Engineer: The target is phosphohistidine phosphatase from Candidatus Paracaedibacteraceae: MKKLYIMRHASAVANASNRVSDKERPLNFEGRQQLANLLVSALGLFDEVTHVLCSTATRTKLTSAGLREILPIQTNYQFLDNLYHASAYSILEEVKLLPNEARDVLVIAHNPGVSQFANLANPEMTLAMGTAQIAIYDIHSSDWQALEFSDCQFRKVM

The starting minibinder is: MKENMTDEEFQRLALRMAKLLGLDFKDKEEFKKAYEEAKKKGVKVYSKNDLKKFLEELKEFKKKKK

A model of the two together, with the target as the first chain:
């Protein structure tokens, strides 16, 4: 059974300024602390991950880098403009482009899209994802290209 | 993941955690010194709980050095 992990980036410096655009906002101390805690709590979780799909925002790239030591060394990382402030539908479309040899996949993106994804995949629930939270789905499709929201069985958020 | 990690795997993970929390080591030798001192204090180096304990020892190492 393949797994899909959809993660909201770690906490970032608030509000863009004249010196820092929204896309360039870095992680704040809370975000770095969130990642340090995840290195303990998510240890072993990503052992079958083959691909990371990550938004091109600084805060998502730094989230990905912070988790590198608990991801397999052969992991393929893709940094995708289409994941920057992506809707749930855009997230699904990027996942559908994965090659069939991809096993478990980690997506690092933004609200509200990551929360929408959970709610579309499981319409009986309402989820509002916090920073650095990871929604975990069991994937019931044999092909990534054929994936629909109904094929993503929500297991838990952590 | 394995219940036990190698010493090298533990050191890599612990160093990443330290950098995230602002416990900057100037080189591998300073980090290794802090690592060996933590081991002398009985911090085991093979489990998730060992990582939390090790981080506390790293904080104490940096505090005493300043």
């Amino acid at each position: 059974m393949k797994k899909l992990y959809i993660m909201r980036h770690a906490s970032a410096v608030a509000n863009a300024s004249n010196r820092v655009s929204d896309k360039e906002r870095p992680l704040n101390f809370e975000g770095r602390q969130q990642l340090a805690n995840l290195l303990v709590s998510a240890l072993g979780l990503f052992d079958e991950v083959t691909h990371v799909l990550c938004s091109t925002a600084t805060r998502t790239k730094l989230t990905s880098a912070g988790l590198r030591e608990i991801l397999p060394i052969q992991t393929n990382y893709q940094f995708l403009d289409n994941l920057y402030h992506a809707s749930a539908y855009s997230i699904l479309e990027e996942v559908k482009l994965l090659p069939n040899e991809a096993r478990d996949v980690l997506v690092i993106a933004h609200n509200p899209g990551v929360s929408q994804f959970a709610n579309l995949a499981n319409p009986e629930m309402t989820l509002a994802m916090g920073t650095a939270q990871i929604a975990i789905y069991d994937i019931h499709s044999s092909d990534w290209q054929a994936l629909e929201f109904s094929d993503c069985q929500f297991r838990k958020v952590m | 993941m394995k219940e036990n990690m190698t010493d090298e795997e533990f050191q890599r993970l612990a160093l990443r955690m330290a950098k995230l929390l602002g416990l900057d080591f100037k080189d591998k030798e300073e980090f290794k010194k802090a690592y060996e001192e933590a081991k002398k204090k009985g911090v085991k180096v093979y489990s998730k709980n060992d990582l939390k304990k090790f981080l506390e020892e790293l904080k104490e190492f940096k505090k005493k050095k300043k």

Analyst: Every structure and every change in binding here comes from computation, not measurement.

Engineer: Does K48->R make the binder bind the target better?

Analyst: No, predicted binding stays about the same. The binder's K48, in helix 3, lies against target V40 and L43. Arginine keeps those contacts and adds hydrogen bonds to the backbone of both, but with no evident benefit. The starting design remains the incumbent.

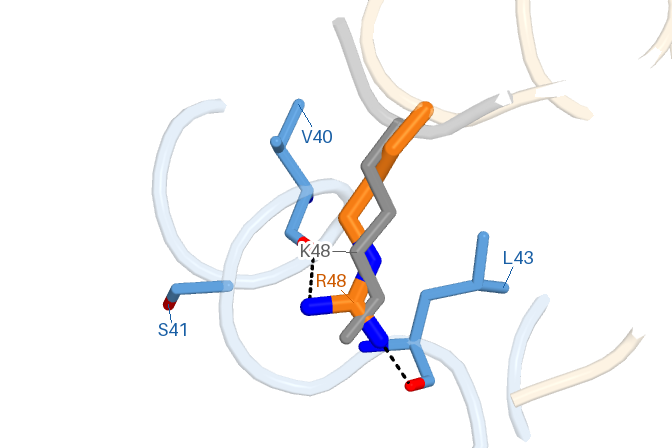
K48->R beside target V40, S41 and L43, with the old side chain gray, the new one orange and target residues blue. Dashes in these pictures mark polar contacts in a single prediction; the discussion ignores those that don't recur across predictions.

Engineer: Which binds more tightly, the M17->H + L21->F variant or the incumbent?

Analyst: The incumbent is predicted to. In binder helix 1, M17 rests on target L39 and V40, and L21 on target Q33 and A36. The variant cannot be placed reliably. Polar histidine may suit that greasy patch poorly, or phenylalanine may be too bulky, but the effects cannot be separated.

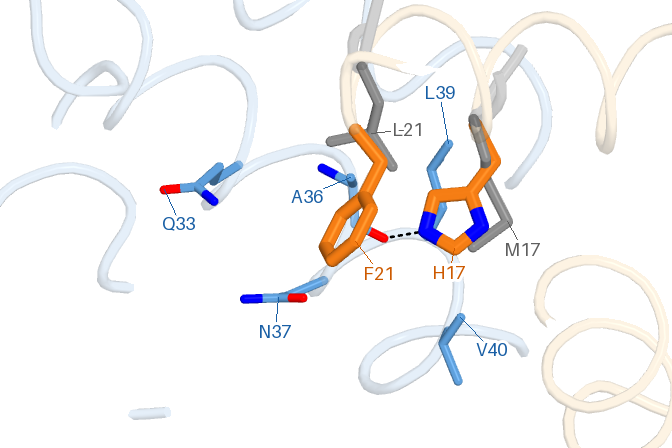
M17->H + L21->F near target Q33, A36, L39 and V40.

Engineer: Is L51->F a favourable change for binding?

Analyst: It is predicted to be neutral. L51, in binder helix 3, only grazes target V40. The larger ring makes fuller contact, while binder K52 loses its own contact with V40, so one may offset the other. Leucine stays.

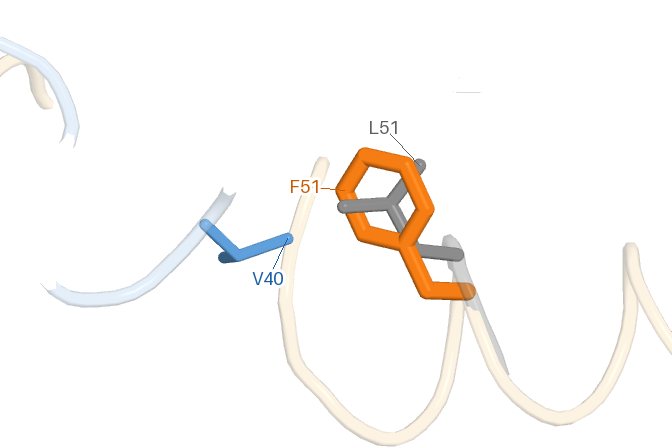
L51->F beside target V40, with the old binder laid onto the new pose.

Engineer: Does R16->E + L21->I give better affinity than the incumbent has?

Analyst: No, poorer predicted affinity, and the binding mode becomes uncertain. R16, in binder helix 1, touches target L39 and E69 and sits near the like-charged target R68. Glutamate would relieve that repulsion but could create another with E69. Isoleucine, branched close to the backbone, might also fit target Q33 and A36 less well. Either could be responsible.

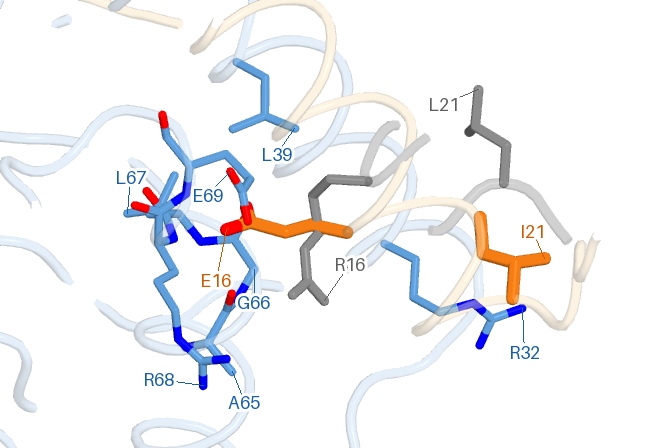
R16->E + L21->I near target R32, L39, R68 and E69, with the variant laid onto the earlier design's pose.

Engineer: Is L20->Y bad news for binding?

Analyst: Yes, predicted binding suffers. L20, in binder helix 1, nestles against target L35 and A36 and hydrogen-bonds to target R32 through a backbone group. With tyrosine, no dependable complex emerges. A large ring with a polar tip probably fits this nonpolar spot poorly.

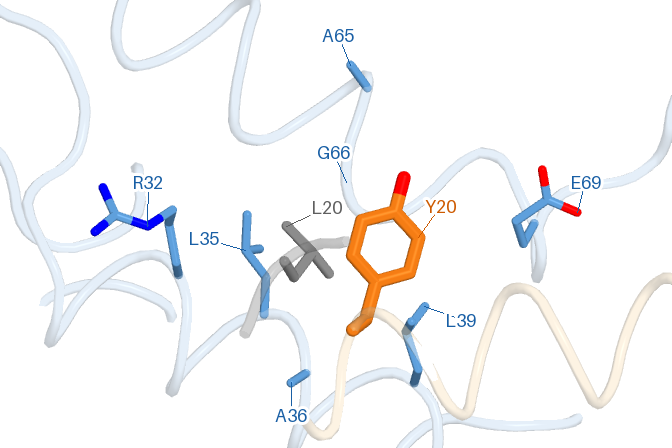
L20->Y among target R32, L35, A36 and L39.

Engineer: Should L55->I be considered a downgrade?

Analyst: No, it is a predicted upgrade and becomes the incumbent. Neither residue at this position in binder helix 3 holds a lasting contact with the target. Binder M17 does gain a contact with target A36, so altered packing within the binder may adjust how helix 1 sits.

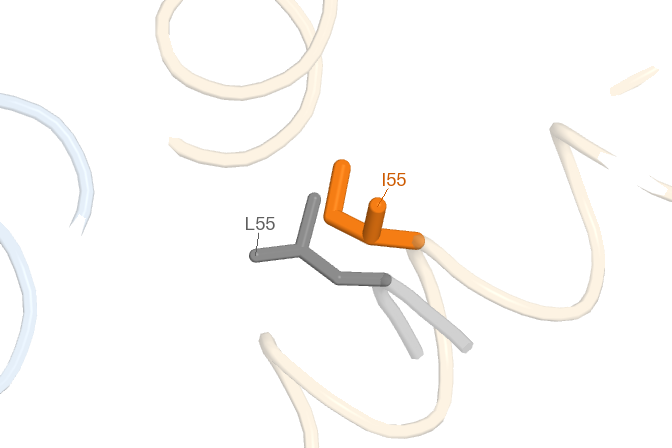
L55->I, with no target residue close enough to be drawn.

Engineer: Does M17->P + K48->E improve binding?

Analyst: No, it is predicted to bind far worse, with no trustworthy placement. Binder M17 was touching target A36 and L39, and binder K48 target V40 and L43. Proline lacks the backbone NH a helix needs and could distort helix 1. Glutamate also shortens the side chain and reverses the charge at position 48, so proline cannot take sole blame.

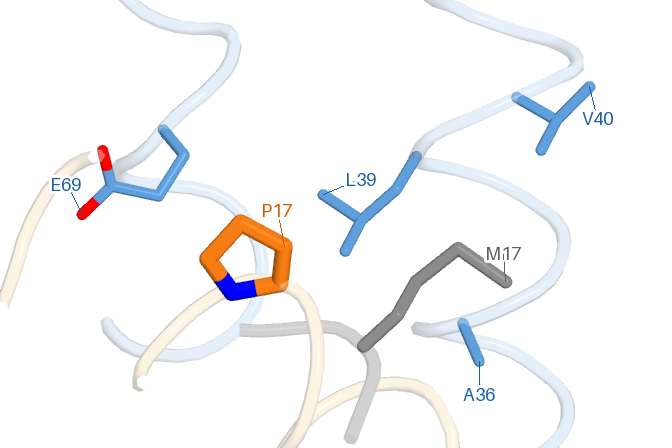
M17->P near target A36, L39, V40 and E69, with the variant laid onto the earlier design's pose.

Engineer: Between L51->R and the incumbent, which binds more tightly?

Analyst: The incumbent, by prediction. Binder L51 only brushes target V40, yet arginine leaves the complex ill-defined. Since phenylalanine is tolerated, charge in a nonpolar setting seems a likelier problem than size.

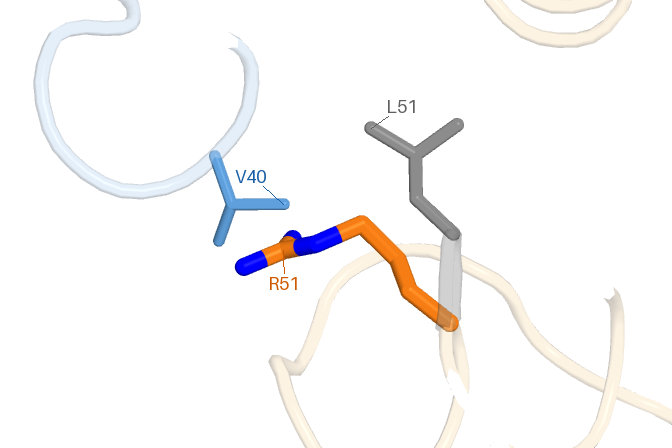
L51->R beside target V40, with the variant laid onto the earlier design's pose.

Engineer: Would you call L13->R favourable?

Analyst: No, strongly unfavourable in the prediction. L13, in binder helix 1, sits against target L39, L43 and E69. Arginine might in principle pair with E69, but no convincing arrangement appears. Putting a charge against the target's leucines probably costs too much.

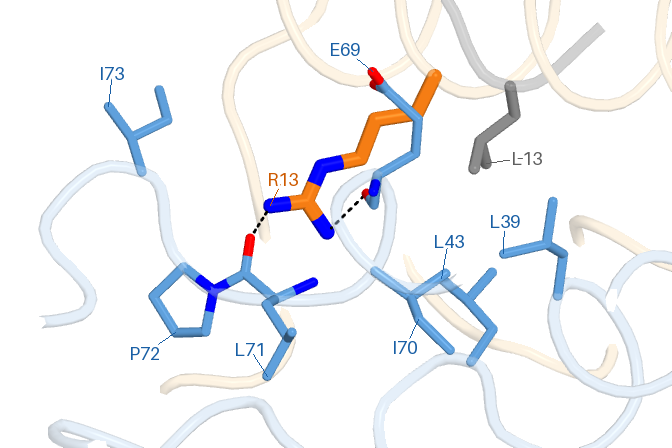
L13->R near target L39, L43, E69 and I70.

Engineer: Does R16->A raise affinity over the incumbent?

Analyst: Yes, predicted affinity is better, and the mutation is carried forward. Binder R16 was touching target L39, G66 and E69. Alanine keeps only E69, and binder L20 loses its side-on contact with target R32, so added contact is not the explanation. Alanine favours helices and removes a long, charged side chain from the interface, and either might help.

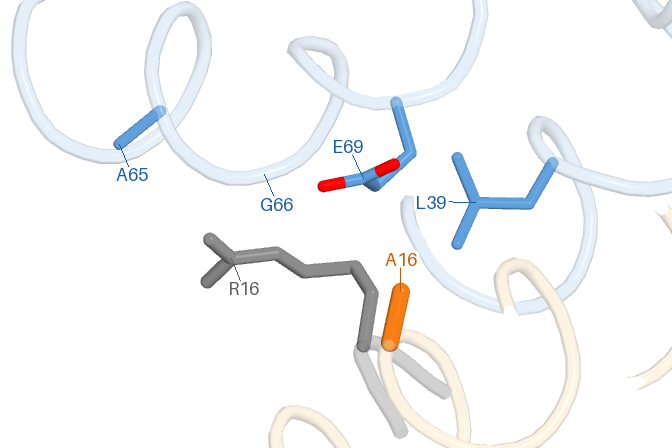
R16->A near target L39, A65, G66 and E69.

Engineer: Does L13->R + L20->F hurt binding?

Analyst: Yes, predicted binding suffers badly, and the binder finds no settled position. Its L13 was against target L43 and E69, and its L20 against target L35, A36 and L39. L13->R alone already gives a large drop, so this says little about phenylalanine.

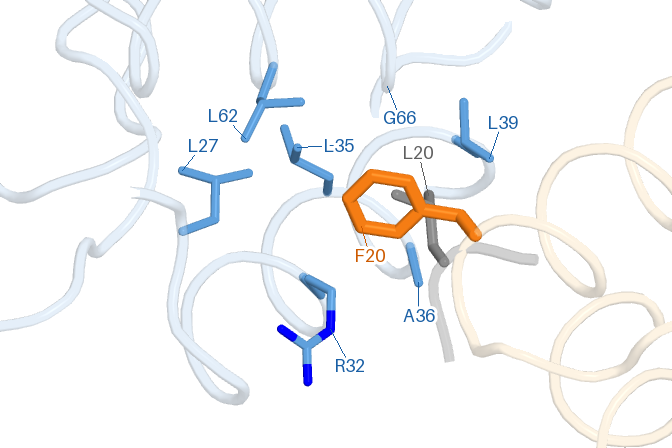
L20->F among target R32, L35, A36 and L39.

Engineer: Is L20->G a step down from the incumbent?

Analyst: Yes, a large predicted downgrade, with no reliable model of the complex. Glycine removes the binder side chain that covers target L35, A36 and L39, and tends to loosen helices. Taken with tyrosine, this suggests the site prefers a medium-sized nonpolar residue.

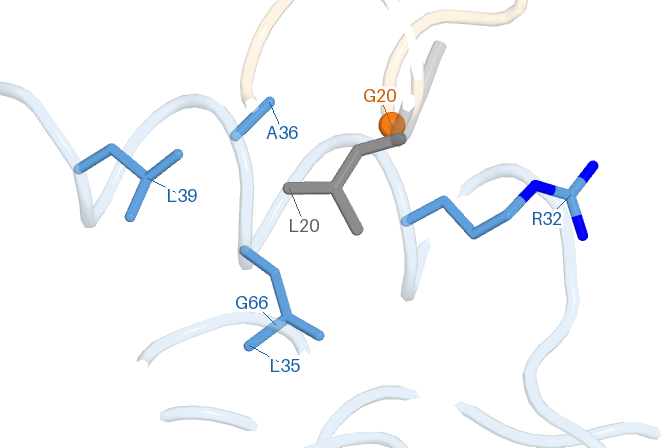
L20->G near target R32, L35, A36 and L39.

Engineer: Does the binder hold on better with R12->E + L13->M?

Analyst: No, predicted binding is far worse. R12, in binder helix 1, forms a salt bridge with target E69, and glutamate turns that into a meeting of like charges. Methionine at 13 keeps target E69 but trades L43 for L39 and I70. The charge reversal is the natural suspect, though neither mutation appears alone.

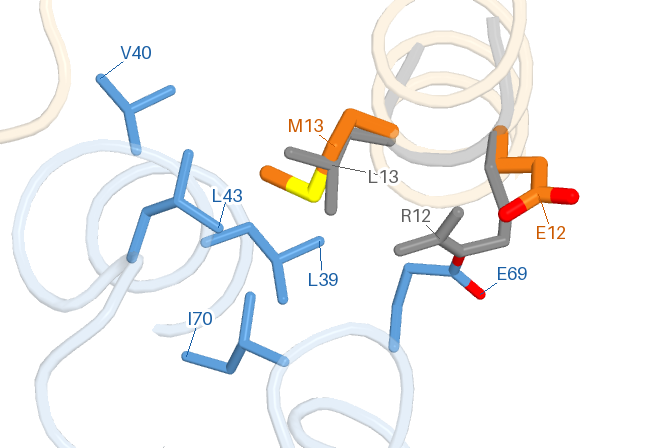
R12->E + L13->M near target L39, L43, E69 and I70.

Engineer: Compare L51->F with the present incumbent: which binds more tightly?

Analyst: Neither; the predictions look equivalent. Binder L51 now makes proper contact with target V40, as does phenylalanine. The variant loses the contact between binder M5 and target L43, and is not kept.

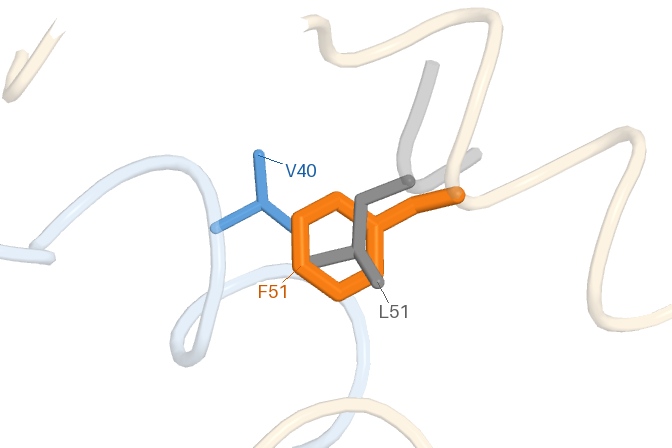
L51->F beside target V40.

Engineer: Is K2->R favourable for binding?

Analyst: Yes, it is predicted to be, and it joins the incumbent. Position 2 lies in the binder's N-terminal loop, where neither lysine nor arginine steadily touches the target. The contacts do not explain the gain.

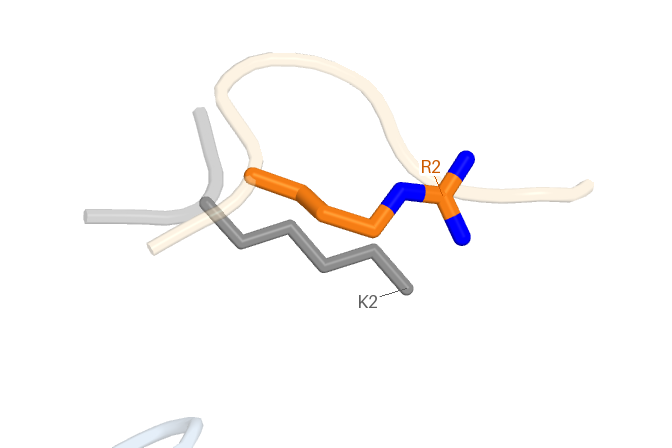
K2->R, with no target residue close enough to be drawn.

Engineer: Does L13->I + Y46->K offer better affinity than the incumbent?

Analyst: Yes, better predicted affinity, and both are carried forward. Isoleucine stays nonpolar and keeps binder L13's contacts with target L43 and E69. Position 46, in a binder loop, has no persistent target contact before or after. The contacts reveal no cause, and neither mutation can claim the credit alone.

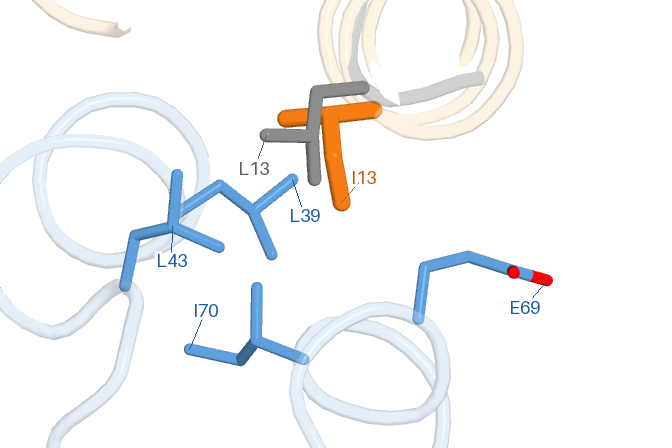
L13->I near target L39, L43, E69 and I70.

Engineer: On this incumbent, is L51->F bad news?

Analyst: No, the prediction is again neutral. Leucine and phenylalanine both lean on target V40, and the extra bulk appears to add nothing. The binder keeps L51.

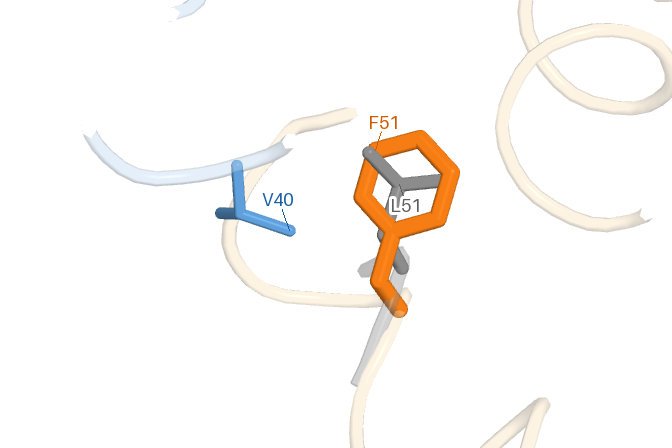
L51->F against target V40.

Engineer: Which design is best overall?

Analyst: The one carrying K2->R + L13->I + R16->A + Y46->K + L55->I. It is predicted to bind far better than the start, with a confidently modelled interface. Its sequence is: MRENMTDEEFQRIALAMAKLLGLDFKDKEEFKKAYEEAKKKGVKVKSKNDLKKFIEELKEFKKKKK

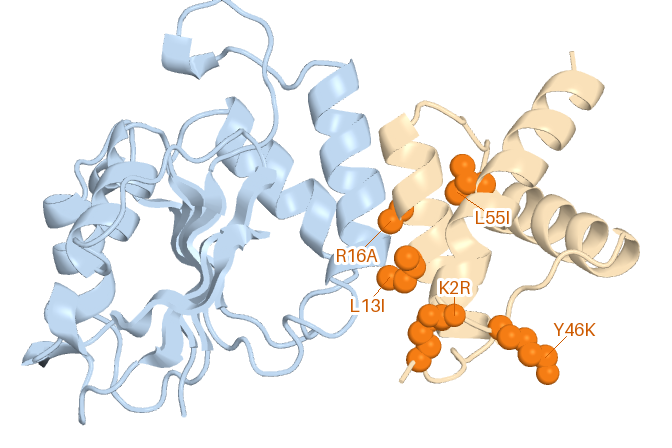
The whole final complex, with the target pale blue, the binder pale orange and side chains that differ from the start as orange spheres.

Engineer: So what does this target want from a binder?

Analyst: The predictions favour a helix that lays nonpolar side chains along target L35, A36, L39, V40 and L43. Binder I13 meets L43 and E69, M17 covers L39 and V40, L20 covers R32, L35, A36 and L39, and L21 meets Q33 and A36. Binder R12 supplies a positive charge for target E69, and alanine is preferred to arginine at 16. Binder M5 and K48 flank target L43, while L51 rests on V40. Arginine does about as well at 48, as does phenylalanine at 51.

The predictions disfavour arginine at binder positions 13 and 51, and tyrosine or glycine at 20. Glutamate at 12, 16 or 48, histidine or proline at 17, and replacements for L21 also look risky, though they appear only in paired mutations. Positions away from the target deserve attention too, since conservative swaps at 2 and 55 each improve predicted binding.